Scientist: This site on a bacterial YCII-related domain-containing protein sets greasy side chains beside charged ones and exposed backbone. How can a minibinder cover the first while satisfying the others?

The target is: MSRYRLVVLSEPTAGKEDEYNEWYDQQHLGDLVAVDGIESAQRFRRVDGLPSEAAQVAPQRYLALYEIETDNIEDVLGDLMKRAGTTAMPISEALDLANATPWVFEEIGEPRKSEPPVS

The starting binder is: SEEEETIRSFANFLQFLRRAFREGRVPRGALLFVVRVMERYVRRHGMEGNIAFMRLLEEVLEEIERSEQ

Here is the predicted structure of the unmutated complex.
Amino acid sequence: MSRYRLVVLSEPTAGKEDEYNEWYDQQHLGDLVAVDGIESAQRFRRVDGLPSEAAQVAPQRYLALYEIETDNIEDVLGDLMKRAGTTAMPISEALDLANATPWVFEEIGEPRKSEPPVS
Amino acid sequence: SEEEETIRSFANFLQFLRRAFREGRVPRGALLFVVRVMERYVRRHGMEGNIAFMRLLEEVLEEIERSEQ
């Protein structure tokens, strides 16, 4: 078994941000974790206004991060594609497809965690 | 059958993205990624015998390549 992250940056269709967030939160995340091998899903919003002229700002306001554990990543992705746009995984028109950018990364090591304070 | 259902779902999703690509609503790289994943999936699961779908994959790839010019 290998671990992966599906990383999706996306943007609501202009004027449909409330519909986009409702669909994502109430429908889409659940549909994604129903795919065998997708273990969890969590959404994040871009932090705006940070003082950093050297840092790039993602053009999309929203991130969805999915944890995947599988013996074959193409099977998980194919199963996802089999469902996308069907009643099992409706895709809202409030999602701006032109600005949806998925990436897949493989885990290359164990998570490093902060140490608890010494007693 | 489950295979026929999978191919139908793949074809529907691919045709949807292909249409969106022609309309400028889906980037070239996203469509190419989907085509390659579907190709590997059908090969891995022994579904290459669906000639119509394999031809559809090839047609979409050719369309993507033409869009570079």

Colleague: Every structure here is predicted, and each verdict on binding is computed from those models rather than measured. Each step mutates the parent, the best binder so far.

Scientist: What does p.Phe13Arg do? Phe13, in the binder's first helix, rests against target Met81 and Ala84.

Colleague: It is predicted to weaken binding greatly. No reliable complex emerges, probably because a charged group suits this nonpolar patch poorly.

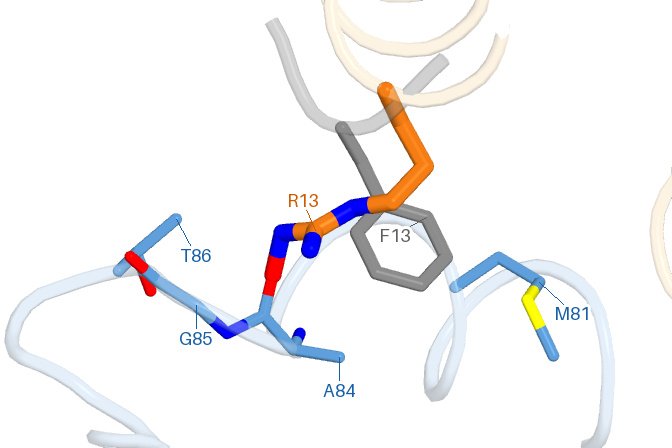
Binder p.Phe13Arg near target Met81 and Ala84, with the old side chain gray, the new orange and target residues blue. The close-ups each come from a single predicted structure, whose polar contacts are dashed; a bond that most other predictions lack is treated as absent in the text.

Scientist: And p.Phe16Thr, where the ring touches target Leu97?

Colleague: That design is predicted to bind worse. Threonine makes no lasting contact, and seems too short to reach the leucine.

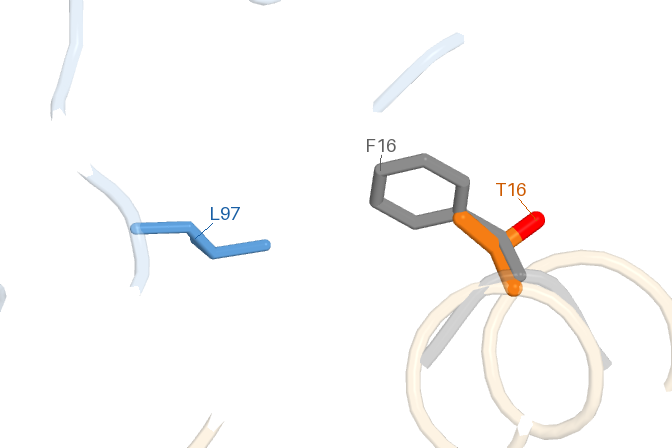
Binder p.Phe16Thr beside target Leu97.

Scientist: What about p.Phe13Leu with p.Val37Tyr? Phe13 covers target Met81 and Ala84, while Val37, in the second helix, meets target Leu77 and Met81.

Colleague: Together they are predicted to weaken binding sharply, leaving the binder's placement uncertain. Leucine may cover too little, or tyrosine may crowd the target helix.

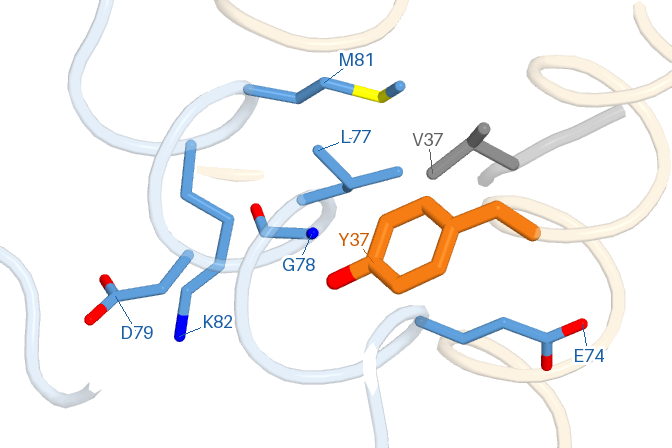
Binder p.Val37Tyr near target Leu77 and Met81.

Scientist: Pro27, in the binder's loop, lies against target Ala98. How does p.Pro27Ser fare?

Colleague: It is predicted to strengthen binding and enters the parent. Serine only grazes target Leu97, Ala98 and Ala100. Binder Phe33 gains contact with target Pro102, while binder Tyr41 loses its hydrogen bond to target Asp79. Removing proline's constraint may let the loop settle differently.

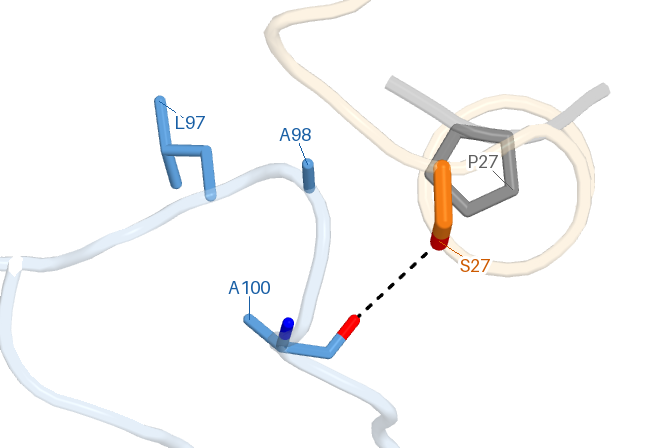
Binder p.Pro27Ser beside target Leu97, Ala98 and Ala100.

Scientist: Take p.Arg25Tyr with p.Phe33Trp. Loop residue Arg25 shares a backbone hydrogen bond with target Ala98, and Phe33, in the second helix, touches target Met81, Pro102 and Val104.

Colleague: This variant is predicted to bind far worse. Yet the backbone bond survives, and tryptophan keeps those contacts and adds target Leu77, so the contacts don't explain the result.

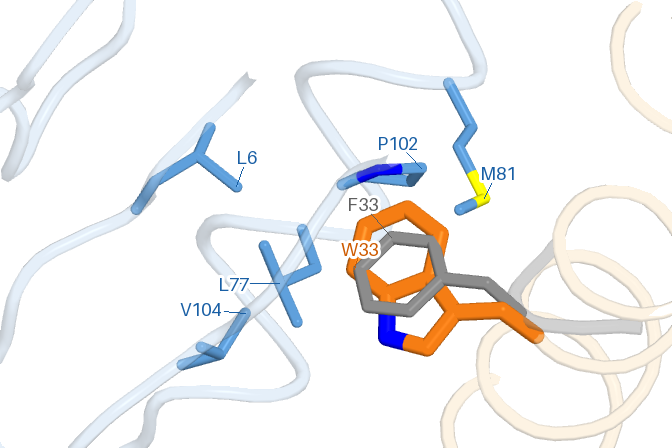
Binder p.Phe33Trp among target Leu77, Met81, Pro102 and Val104.

Scientist: What of p.Phe10Trp with p.Arg44Asp? In the first helix, Phe10 lies over target Gly78, Met81 and Lys82. In the second, Arg44 hydrogen-bonds to target Asn72 and forms a salt bridge with Asp75.

Colleague: They are predicted to weaken binding severely, and no dependable arrangement appears. Aspartate could repel target Asp75, and tryptophan could be too bulky.

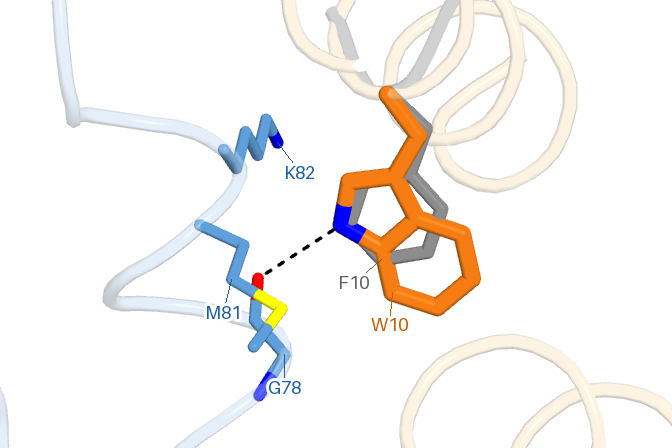
Binder p.Phe10Trp near target Gly78, Met81 and Lys82.

Scientist: And p.Phe10Tyr with p.Arg25His, changing the ring over target Gly78 and the backbone partner of target Ala98?

Colleague: The result is predicted to bind much worse. Without a trustworthy complex, neither mutation can be singled out.

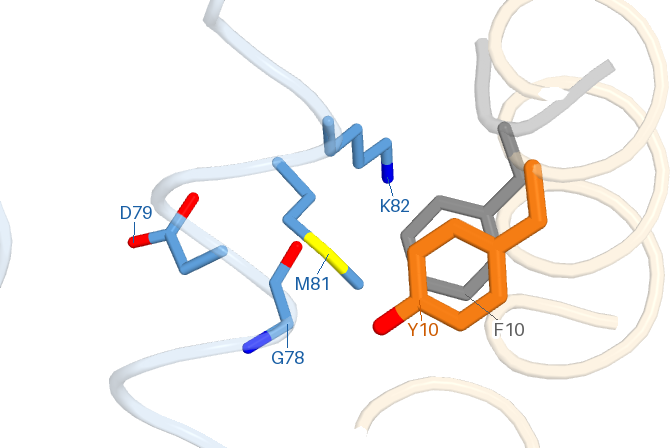
Binder p.Phe10Tyr near target Gly78, Met81 and Lys82.

Scientist: Suppose p.Arg25His, again opposite target Ala98, comes with p.Tyr41Met. Tyr41, in the second helix, leans on target Asp75 and Gly78.

Colleague: That too is predicted to weaken binding greatly, with no convincing placement. The recurring histidine is suspect, though losing tyrosine's flat ring could also matter.

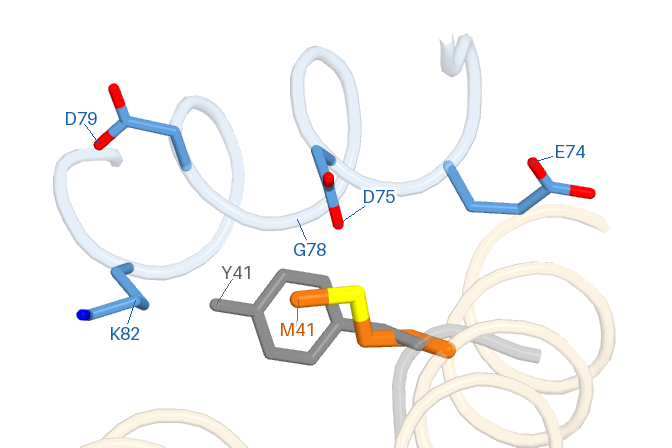
Binder p.Tyr41Met near target Asp75 and Gly78.

Scientist: Val34, in the second helix, touches target Met81. What does p.Val34Ile do?

Colleague: It is predicted to weaken binding. Isoleucine still meets the methionine, so perhaps its extra carbon fits awkwardly.

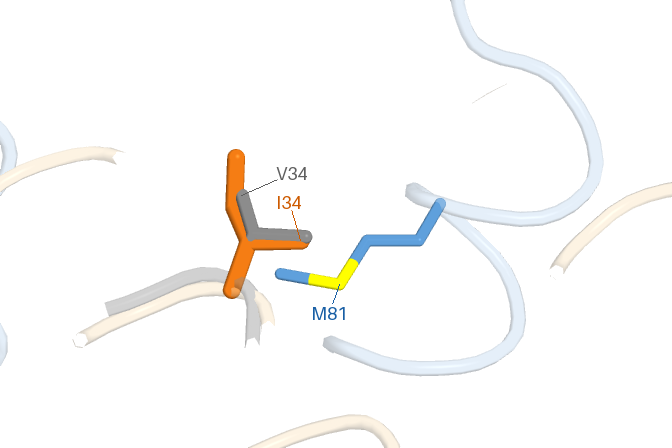
Binder p.Val34Ile beside target Met81.

Scientist: How about p.Phe33Met with p.Val34Ser? Both old residues touch target Met81, and Phe33 also reaches target Pro102 and Val104.

Colleague: This binder is predicted to bind far worse. Met33 holds no stable contact, and Ser34 merely brushes target Met81. Contacts with target Ala84, Leu97 and Ala98 are lost, although hydrogen bonds to Asp79 and the Lys82 backbone appear. These apparently cannot replace the nonpolar packing.

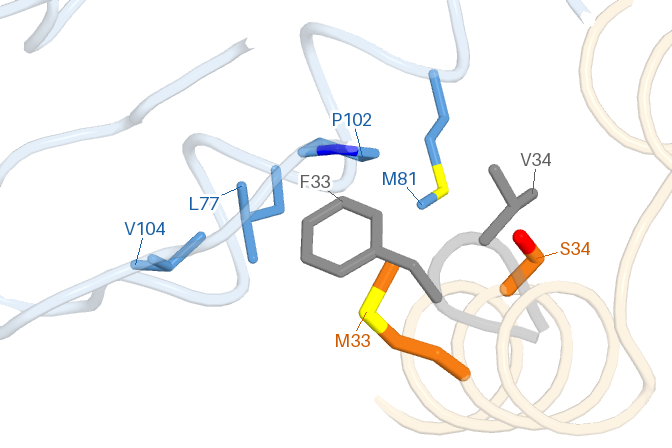
Binder p.Phe33Met and p.Val34Ser near target Met81, Pro102 and Val104.

Scientist: Thr6, in the first helix, sits against target Lys82. What follows from p.Thr6Arg?

Colleague: It is predicted to weaken binding markedly. Arginine forms a salt bridge with target Asp79 but approaches the positive Lys82. Binder Ser9 and Phe10 lose contact with that lysine, and Phe16 with target Leu97. Repulsion and lost packing plausibly outweigh the bridge.

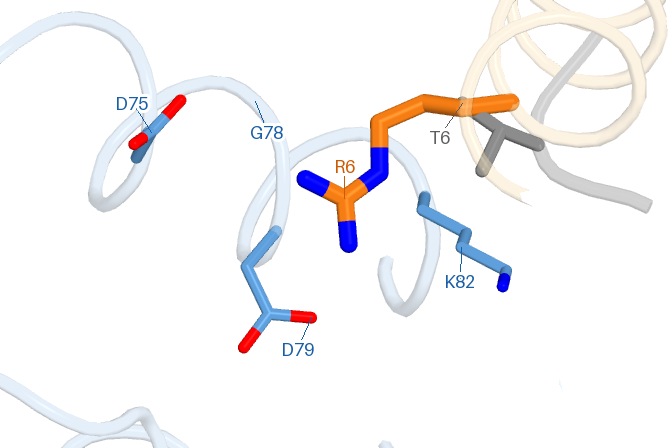
Binder p.Thr6Arg near target Asp79 and Lys82.

Scientist: Consider p.Phe10Tyr with p.Val34Ala. Phe10 covers target Gly78, Met81 and Lys82, and Val34 meets the same methionine.

Colleague: The pair is predicted to strengthen binding, and both carry forward. Tyr10 keeps the ring's contacts and hydrogen-bonds to the backbone of target Gly78, while Ala34 still touches the methionine. Binder Ser9 gains a hydrogen bond to target Lys82's backbone, and Phe13 reaches target Gly85. Either the hydroxyl or the reduced bulk could help, and histidine now looks the likelier problem in the earlier Tyr10 pairing.

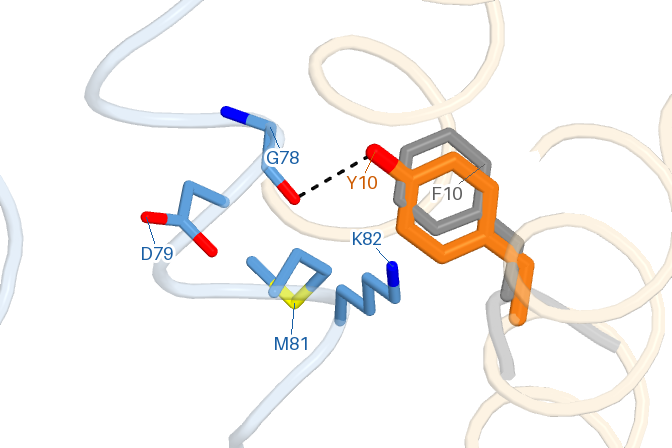
Binder p.Phe10Tyr beside target Gly78, Asp79, Met81 and Lys82.

Scientist: In this parent, Phe16 still touches target Leu97. What does p.Phe16Thr do here?

Colleague: Predicted binding is essentially unchanged, and the parent stays. Threonine again lacks a steady contact, but improved packing elsewhere may now cushion the loss.

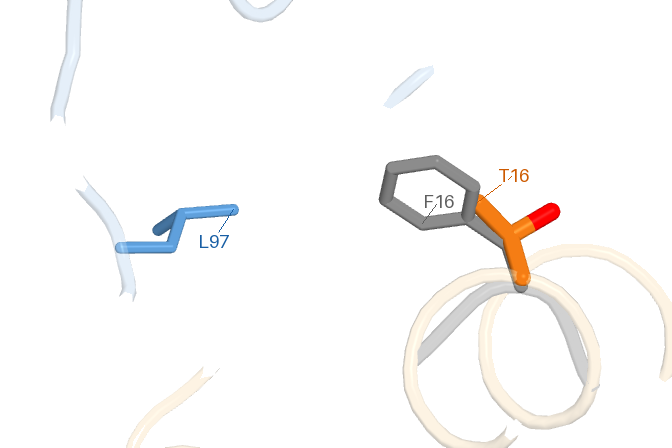
Binder p.Phe16Thr near target Leu97.

Scientist: And p.Tyr41Ser with p.His45Tyr? Tyr41 lies on target Asp75 and Gly78, and His45, a turn along, hydrogen-bonds to that aspartate.

Colleague: That combination is predicted to bind worse. Tyr45 preserves the hydrogen bond, but Ser41 hardly reaches target Gly78. Binder Ser9 loses its bond to target Lys82, and Ala34 its contact with target Met81. Removing the ring at 41 may loosen the fit, though the mutations aren't separated.

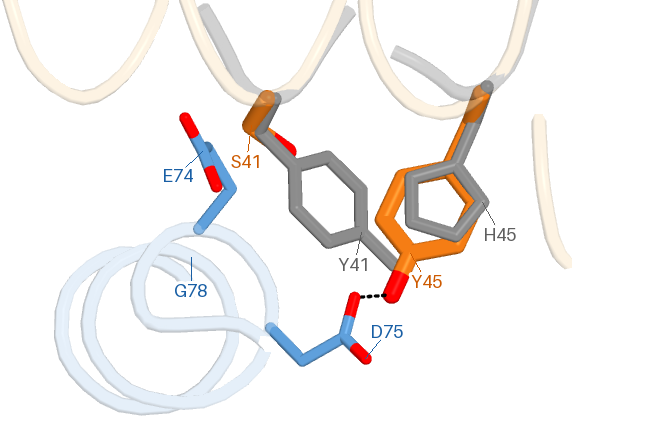
Binder p.Tyr41Ser and p.His45Tyr near target Asp75 and Gly78.

Scientist: What about p.Val26Ala with p.Ala30Leu? Loop residue Val26 touches target Leu97, while Ala30, in the second helix, skims target Ala100 and Pro102.

Colleague: This design is predicted to bind better and becomes the parent. Ala26 retains its contact, and Leu30 rests against target Leu97 and Pro102. Leucine may fill a nonpolar gap while alanine makes room, but the credit belongs to the pair.

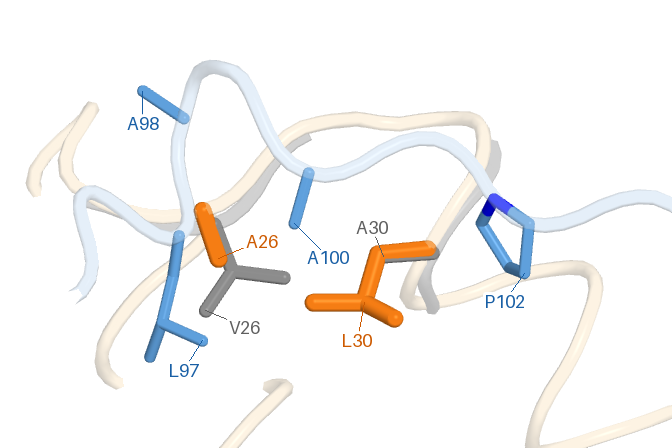
Binder p.Ala30Leu and p.Val26Ala near target Leu97 and Pro102.

Scientist: Then p.Leu30Gln with p.Phe33Leu? Leu30 spans target Leu97 and Pro102, and Phe33 spans target Met81, Pro102 and Val104.

Colleague: They are predicted to weaken binding drastically, giving no reliable complex. A polar amide and a smaller side chain probably cover this greasy surface poorly.

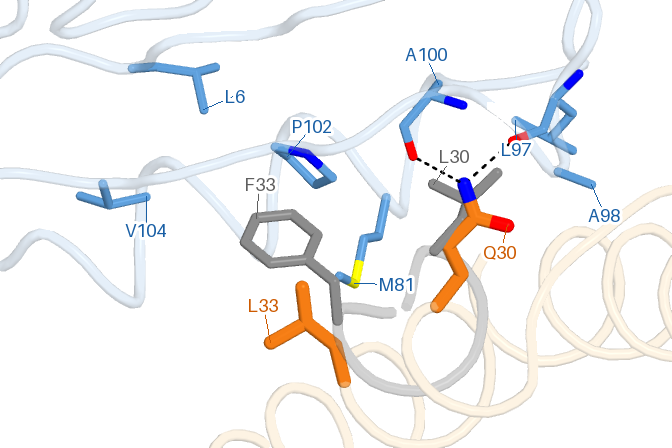
Binder p.Leu30Gln and p.Phe33Leu near target Met81, Leu97, Pro102 and Val104.

Scientist: Binder Ser27 now touches target Ala98 and hydrogen-bonds to the backbones of Leu97 and Ala100. What does p.Ser27Arg change?

Colleague: It is predicted to leave binding about the same, so serine stays. Arginine keeps the backbone bond to target Leu97 and the Ala98 contact, and trades the Ala100 bond for contact with Thr101, perhaps an even exchange.

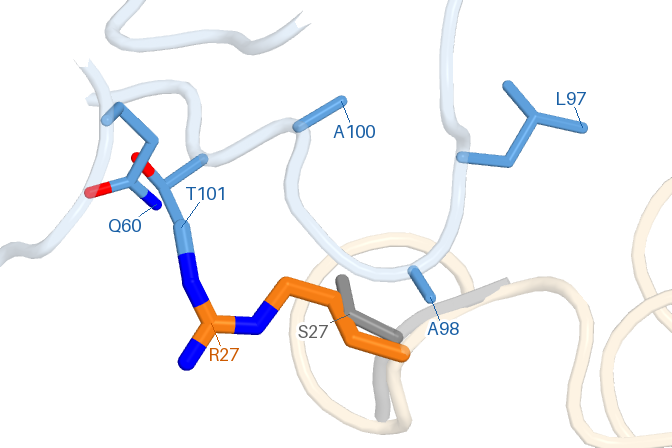
Binder p.Ser27Arg near target Leu97, Ala98, Ala100 and Thr101.

Scientist: Which design is best overall?

Colleague: The one carrying p.Phe10Tyr, p.Val26Ala, p.Pro27Ser, p.Ala30Leu and p.Val34Ala. It is predicted to bind far better than the start, with a confidently modelled interface.

Its sequence is: SEEEETIRSYANFLQFLRRAFREGRASRGLLLFAVRVMERYVRRHGMEGNIAFMRLLEEVLEEIERSEQ

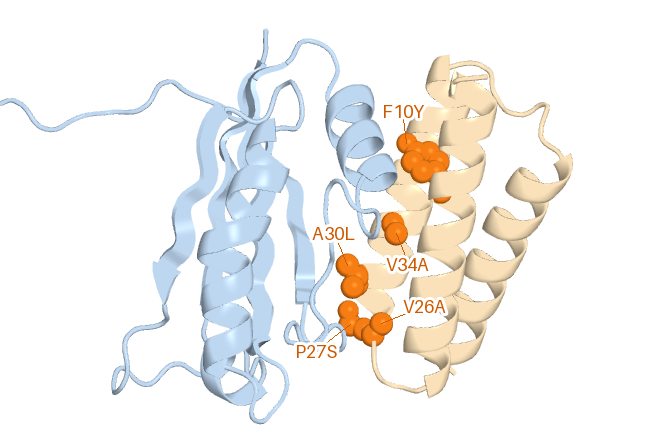
The final complex, with the target pale blue, the binder pale orange and side chains that differ from the start as orange spheres.

Scientist: So what does this target want from a binder?

Colleague: The predictions favor nonpolar cover around target Met81, from binder Phe13, Phe33, Val37 and Met38, with a small residue at 34. Leu30, paired with Ala26, extends that cover to target Leu97 and Pro102. The target's backbone takes hydrogen bonds from binder Ser9, Tyr10 and loop positions 25 and 27, the latter accepting serine or arginine. Along the acidic edge, binder Arg40, Tyr41, Arg44 and His45 meet target Glu74 and Asp75.

They disfavor arginine at binder position 13 or at 6, beside target Lys82, and extra bulk at 34. Replacing Arg25, Phe33 or Tyr41, or making 30 polar or 44 acidic, also looks risky, though that evidence comes only from paired mutations.